Designing a nanobody against ribosomal protein bS20

The target is small ribosomal subunit protein bS20 from Clostridia: MPNIKSAKKRVRQTEKRTLHNNRLKTQMRYTVKKFNEALNSSDSENIKECFSNAVKVIDKAVSKGIIHKNTAARKKSSLHRKLTEANTSAS

The starting nanobody, numbered sequentially along its chain, is: QVQLQESGGGLVQAGGSLRLSCAASGNIRSIIVTGWYRQAPGKEREFVASIFSDGVTNYADSVKGRFTISRDNAKNTVYLQMNSLKPEDTAVYYCAVLDLGAKGIYYGYSYWGQGTQVTVSS

The two are predicted to dock like this:
Amino acid sequence: MPNIKSAKKRVRQTEKRTLHNNRLKTQMRYTVKKFNEALNSSDSENIKECFSNAVKVIDKAVSKGIIHKNTAARKKSSLHRKLTEANTSAS
Amino acid sequence: QVQLQESGGGLVQAGGSLRLSCAASGNIRSIIVTGWYRQAPGKEREFVASIFSDGVTNYADSVKGRFTISRDNAKNTVYLQMNSLKPEDTAVYYCAVLDLGAKGIYYGYSYWGQGTQVTVSS
């Protein structure tokens, strides 16, 4: 018969991991959203900051096992492509 | 200021190999991505390959399986190993870096190199 205390502990650990993972996924979506919004502006410094923030959170998600490195590679490549296609200049 | 120096270009027969180098020097702060681009006479500059600071690489379809991008962090140098070269690979090859500490962004990068000529004869 399975150990009831061990099963309860496993459920609690799964719930904590799920909450942590969802928070990181939400942060990742938010930083990507802010970057896409920044691309609609002429503020090249804000665009660069938003890009950096998105890359940092994507990299953190890989290190925490939330997303696969191949998924992160596609996301970063897509973000960088948008940056290369935008008309931005130094200020 | 960051300075980029490409090297390793030259004349090579079809089927041959070259290794390009992109050495970065100066006030380097946080390079996120290094890319290789090429431009043949009368054509637009096109993407070849890129490598992110975490080692993730990307390649244009036209060079996959023939070119390999790599990085030596100790030397602040990015390499492009070009194998099985074809005449259509003839171009000026440029490296570029995106550095978070730099002002401005030009076509997705902070600094661009001067270019190195690669000529592949048939």

All structures and effects here come from comparing computed models, and none is measured.

Is binding to the target preserved when the binder goes from F to P at position 52? No, predicted binding falls sharply. In the starting design, this CDR2 residue rests against the target's K76, whereas the proline variant cannot be placed on the target with any confidence. Proline removes the aromatic ring and restricts the backbone, and either could be responsible. The starting sequence remains the working design.

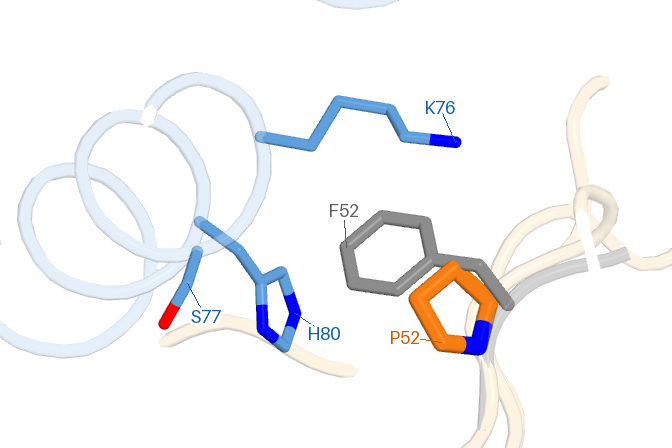
F to P at position 52, with the variant overlaid on the earlier pose, showing the old side chain in gray, the new one in orange and target K76, S77 and H80 in blue. These views use one predicted model apiece and draw its polar contacts as dashes; the text counts only contacts that most of the models share.

How does I to F at position 105, in CDR3, alter the interaction? The predicted interaction is essentially unaltered. Isoleucine lies against the target's K48 and L83, and its backbone hydrogen-bonds to T88. Phenylalanine keeps K48 and L83, reaches S44, I47 and N87 as well, and moves the backbone bond to N87. This patch seems to accept either hydrophobic side chain without rewarding the wider reach, so I105 stays.

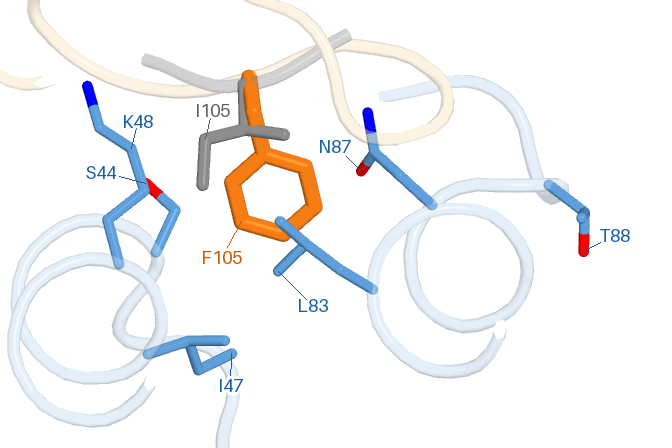
I to F at position 105, with target S44, I47, K48, L83, N87 and T88.

Is a variant with V to D at position 56, in CDR2, going to bind worse? No, it is predicted to bind better. Valine only leans on the target's A73. Aspartate keeps that contact and forms salt bridges with the target's K69 and K76. It also comes near the target's negatively charged D59, but attraction to the lysines apparently outweighs that repulsion. D56 joins the working design.

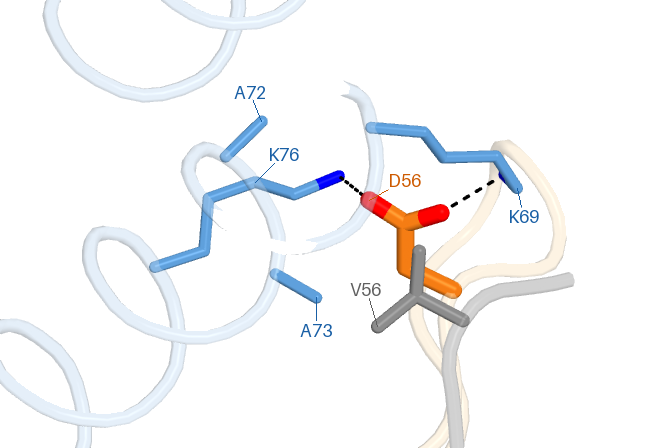
V to D at position 56, with target K69, A72, A73 and K76.

Is binding preserved with V to I at position 33 together with Y to K at position 107? In the model it is preserved and improved. Residue 33, in CDR1, sits against the target's H80 before and after. In CDR3, Y107 grazes the target's T84, N87 and T88, while K107 grazes only T84. The slightly larger isoleucine may fit H80 more snugly, but the contacts show no clear cause, and neither edit can be credited alone. Both are carried forward.

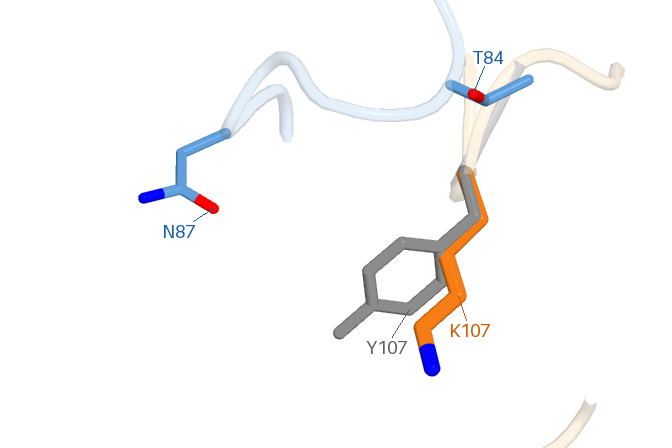
Y to K at position 107, with target T84 and N87.

What do L to Y at position 100 and S to D at position 110 do to the interaction? The predicted interaction is greatly diminished. Within CDR3, L100 lies against the target's K48 and S52 and makes a backbone hydrogen bond to K48, which S110 only brushes. The variant has no reliable modelled position on the target. Tyrosine may be too bulky for the leucine's place, though the aspartate could also be at fault. Neither edit is kept.

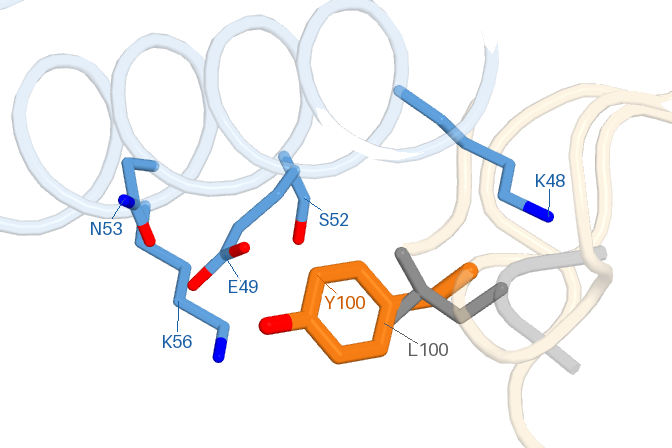
L to Y at position 100, overlaid on the earlier pose, with target K48, E49, S52, N53 and K56.

Will the binder do worse with D to V at position 56 and L to R at position 98? Yes, it is predicted to bind far worse. In the working design, D56 pairs with the target's K69 and K76, and L98 in CDR3 rests on K48 and F51. The variant docks elsewhere, with V56 against the target's R10, and R98 touching V11 and forming a salt bridge with E15. Valine was compatible with the original site in the starting design, which casts suspicion on putting a positive charge beside F51 and K48, although the arginine is not tested alone. Both edits are dropped.

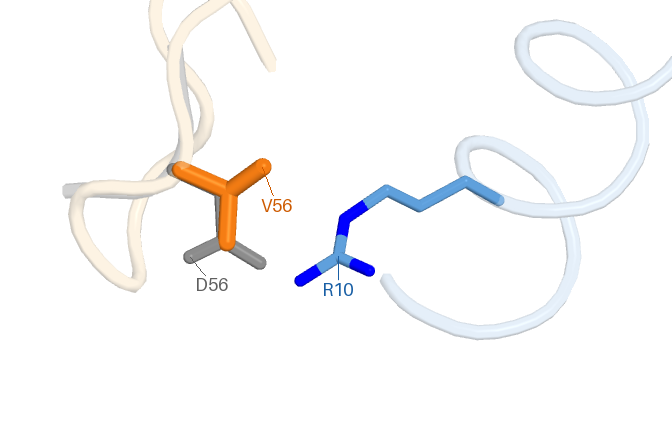
D to V at position 56, with the old binder overlaid on the new pose and target R10 drawn.

Does binding survive N to L at position 58, in CDR2? No, the model has it much reduced. Both side chains make only glancing contact with the target's S77. Elsewhere, the binder's F52 loses touch with target F51, and its I105 with target I47. The local contacts do not explain so large a drop, though the polar asparagine may help hold CDR2 in shape. N58 is retained.

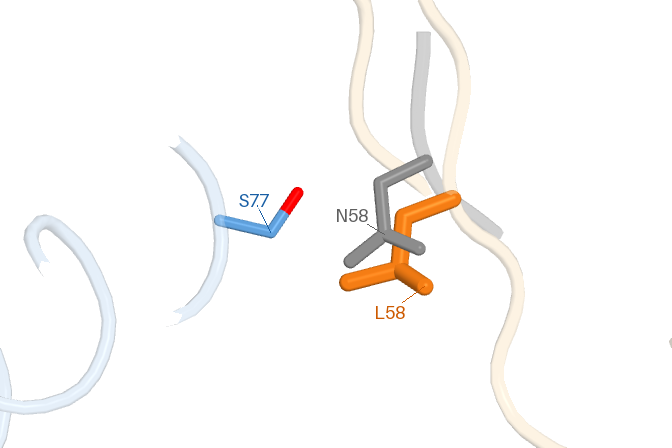
N to L at position 58, with target S77.

How does D to W at position 56 change the interaction? The predicted interaction is diminished. Tryptophan lies against the target's N70 and A73 but cannot form the salt bridges with K69 and K76. Farther away, binder I32 parts from target S52, binder F52 parts from F51, and L100 loses its backbone bond to K48. As with valine, a hydrophobic group seems a poorer match for these lysines than a negative charge. The working design keeps D56.

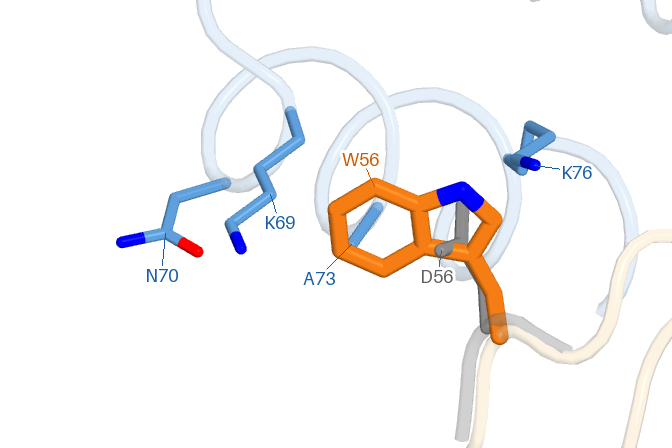
D to W at position 56, with target K69, N70, A73 and K76.

Are A to P at position 102 and G to D at position 108 going to weaken binding? Yes, the predicted loss is large. Both CDR3 residues hold the target through backbone hydrogen bonds, A102 to K48 and G108 to H80, and the variant finds no dependable docking arrangement. Proline lacks a backbone NH and stiffens the loop, while aspartate adds bulk and charge where there was no side chain. Either could disturb those bonds, and both are set aside.

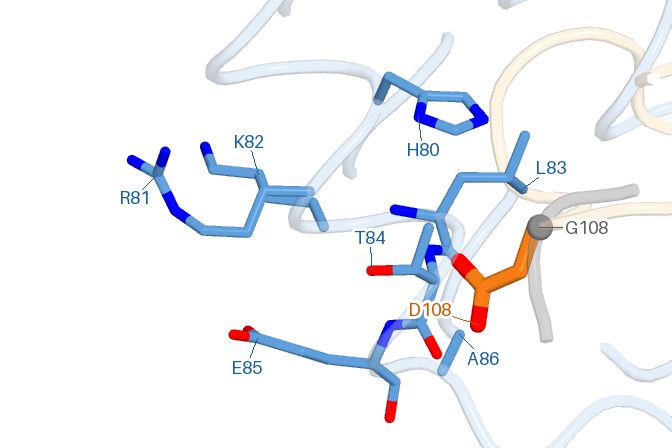
G to D at position 108, overlaid on the earlier pose, with target residues H80 through A86.

Is binding preserved with I to M at position 33? No, it is predicted to be much weaker. Methionine still meets the target's H80, while binder D56 gains contact with K69 and binder I105 loses contact with I47. These shifts say little about the size of the drop. Valine and isoleucine both branch next to the backbone, so this position may prefer a compact, rigid side chain to a long, flexible one. I33 stays.

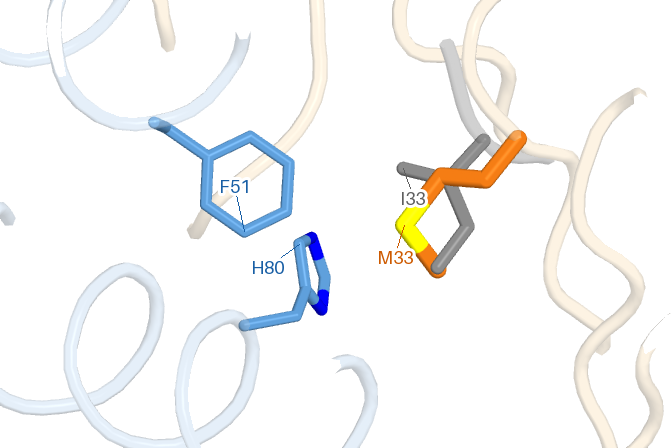
I to M at position 33, with target F51 and H80.

What is the effect of D to G at position 99 combined with L to E at position 100? The modelled interaction is greatly diminished. D99 only skims the target's K48, but L100 provides a backbone bond to it and nonpolar contact with K48 and S52. After the edits, the model cannot settle on a placement. Glycine may loosen CDR3, and glutamate may be a poor replacement for leucine even with a lysine nearby. The two effects cannot be separated, and the working design is unchanged.

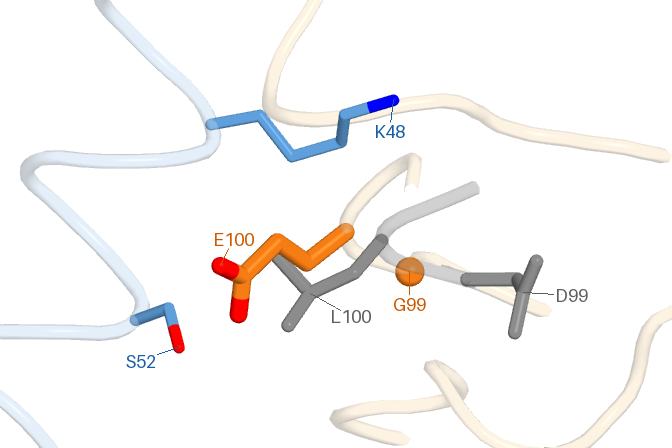
L to E at position 100 and D to G at position 99, overlaid on the earlier pose, with target K48 and S52.

Is G to L at position 108 going to make the binder worse? Yes, far worse by prediction. Glycine's backbone hydrogen-bonds to the target's H80, and with leucine no trustworthy complex emerges. This step shows that an edit at 108 alone is enough to upset the model. Together with the aspartate variant, it suggests that the loop runs too close to the target helix for a sizeable side chain, or needs a bend that glycine allows. G108 remains.

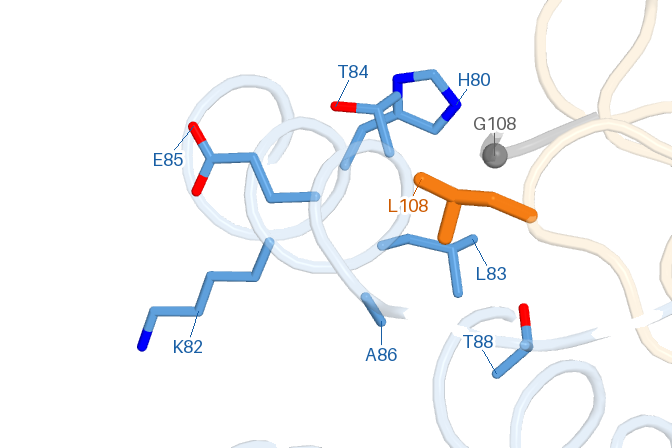
G to L at position 108, overlaid on the earlier pose, with target H80, L83, T84 and T88 among the residues drawn.

Does binding hold up with F to H at position 52 and D to S at position 56? No, predicted binding is reduced. F52 spans the target's F51, V55 and K76, whereas the smaller, more polar histidine keeps only K76. Serine gives up the salt bridges to K69 and K76 and just brushes A73. The binder's I32, L98 and L100 also lose contacts around target S52 and K48. Lost hydrophobic contact and lost charge pairing could both contribute, and neither edit is adopted.

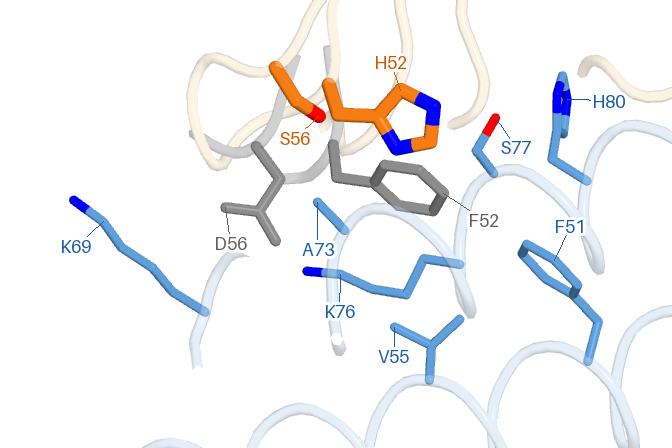
F to H at position 52 and D to S at position 56, with target F51, V55, K69, A73, K76, S77 and H80.

How does D to S at position 54, in CDR2, alter the interaction? The predicted interaction is enhanced. D54 forms a salt bridge with the target's K76 but sits close to the like charge of target D59. Serine hydrogen-bonds to K76 without that repulsion. The binder's D56 also settles against K69, while I105 loses contact with I47. With D56 already pairing with K76, another negative charge here probably costs more than it contributes. S54 enters the working design.

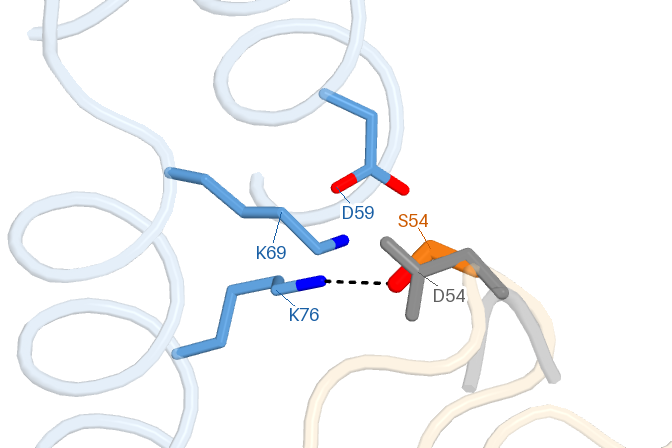
D to S at position 54, with target D59, K69 and K76.

Will L to V at position 100 with G to P at position 101 bind worse? Yes, the prediction is far worse. L100 holds the target's K48 through nonpolar contact and a backbone bond, and G101 lightly touches the same lysine. Neither replacement keeps a consistent contact. The binder shifts, losing the salt bridge from its D56 to K69 and the backbone bond from its G104 to E45. A branched residue followed by proline plausibly reshapes CDR3, though their separate effects are unknown. Both are discarded.

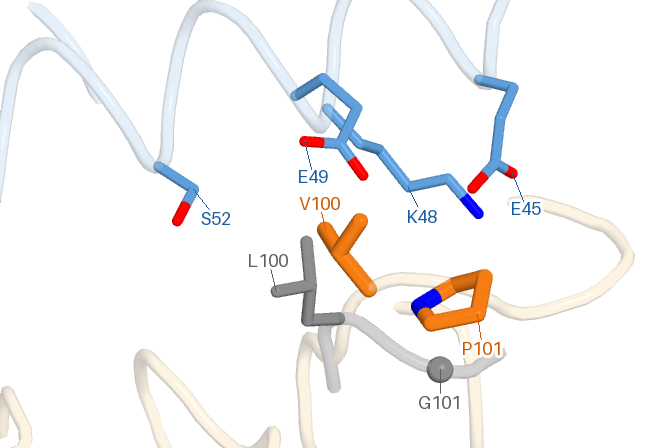
L to V at position 100 and G to P at position 101, with target E45, K48, E49 and S52.

Is binding preserved with I to W at position 32 and F to Y at position 52? No, it is expected to drop steeply. I32, in CDR1, touches the target's F51, S52 and V55, and tryptophan keeps only F51 and V55. Tyrosine trades the contacts of F52 with F51, V55 and K76 for a hydrogen bond to the K76 backbone. The binder also loses the S54 bond to K76 and the D56 salt bridge to K69. Larger side chains may crowd this shared hydrophobic patch, but neither edit can be singled out. I32 and F52 stay.

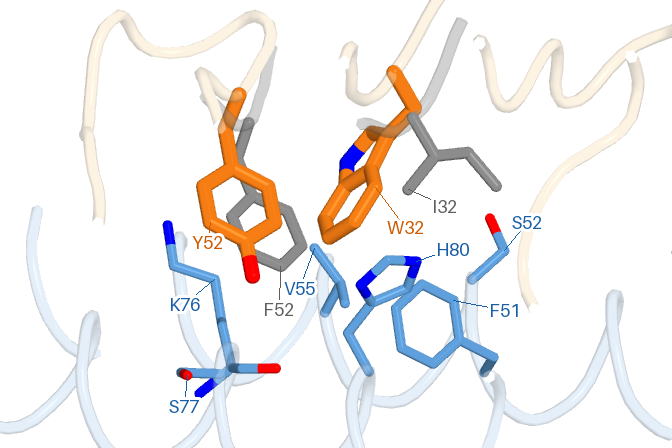
I to W at position 32 and F to Y at position 52, with target F51, S52, V55, K76, S77 and H80.

What does S to A at position 54 do to the interaction? It leaves the predicted interaction about the same. Alanine cannot make serine's hydrogen bond to the target's K76 and only grazes K76 and D59. The binder's D56 also loses its salt bridge to K69 and some close contact with K76, at little apparent cost. This suggests that serine's advantage over aspartate comes mainly from removing the charge near D59. The working design keeps S54.

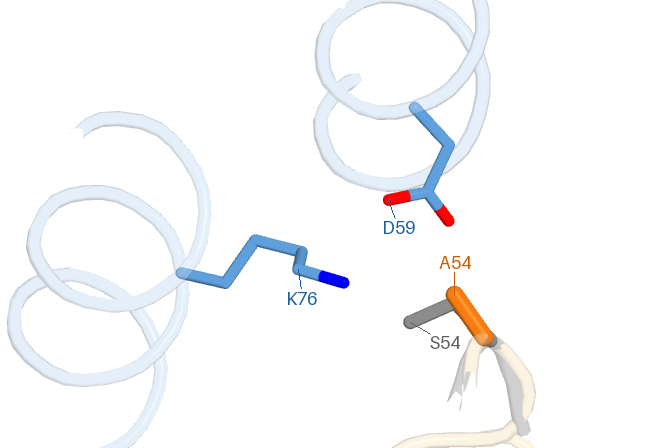
S to A at position 54, with target D59 and K76.

The best design overall carries V to I at position 33, D to S at position 54, V to D at position 56 and Y to K at position 107. It is predicted to bind far better than the starting nanobody, and its interface is modelled with confidence.

Its sequence is: QVQLQESGGGLVQAGGSLRLSCAASGNIRSIIITGWYRQAPGKEREFVASIFSSGDTNYADSVKGRFTISRDNAKNTVYLQMNSLKPEDTAVYYCAVLDLGAKGIYKGYSYWGQGTQVTVSS

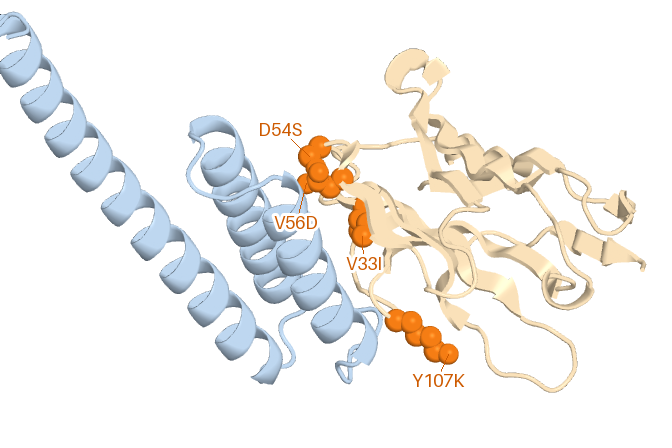
The whole final complex, with the target in pale blue, the binder in pale orange and the side chains that differ from the start as orange spheres.

On this helical face of bS20, the predictions favor hydrophobic side chains of the existing size around the target's F51 and V55, supplied by the binder's I32, F52 and L98. Against the target's H80, they favor isoleucine over methionine at binder position 33, with the binder's Y109 also in contact. Charge needs careful placement: aspartate suits binder position 56, between the target's K69 and K76, while position 54, near target D59, does better with a small neutral residue such as serine or alanine. Asparagine is preferred to leucine at binder position 58, for reasons that remain unclear.

In CDR3, the predictions favor preserving the backbone hydrogen bonds from L100 and A102 to the target's K48, from G104 to E45 and from G108 to H80. Binder position 105 accepts isoleucine or phenylalanine against target K48 and L83. The clearest things to avoid are proline at 52, tryptophan at 56 and a large side chain at 108. Replacing L100, putting proline at 101 or 102, placing arginine at 98, and enlarging 32 and 52 also go with large predicted losses, though that evidence comes only from paired edits.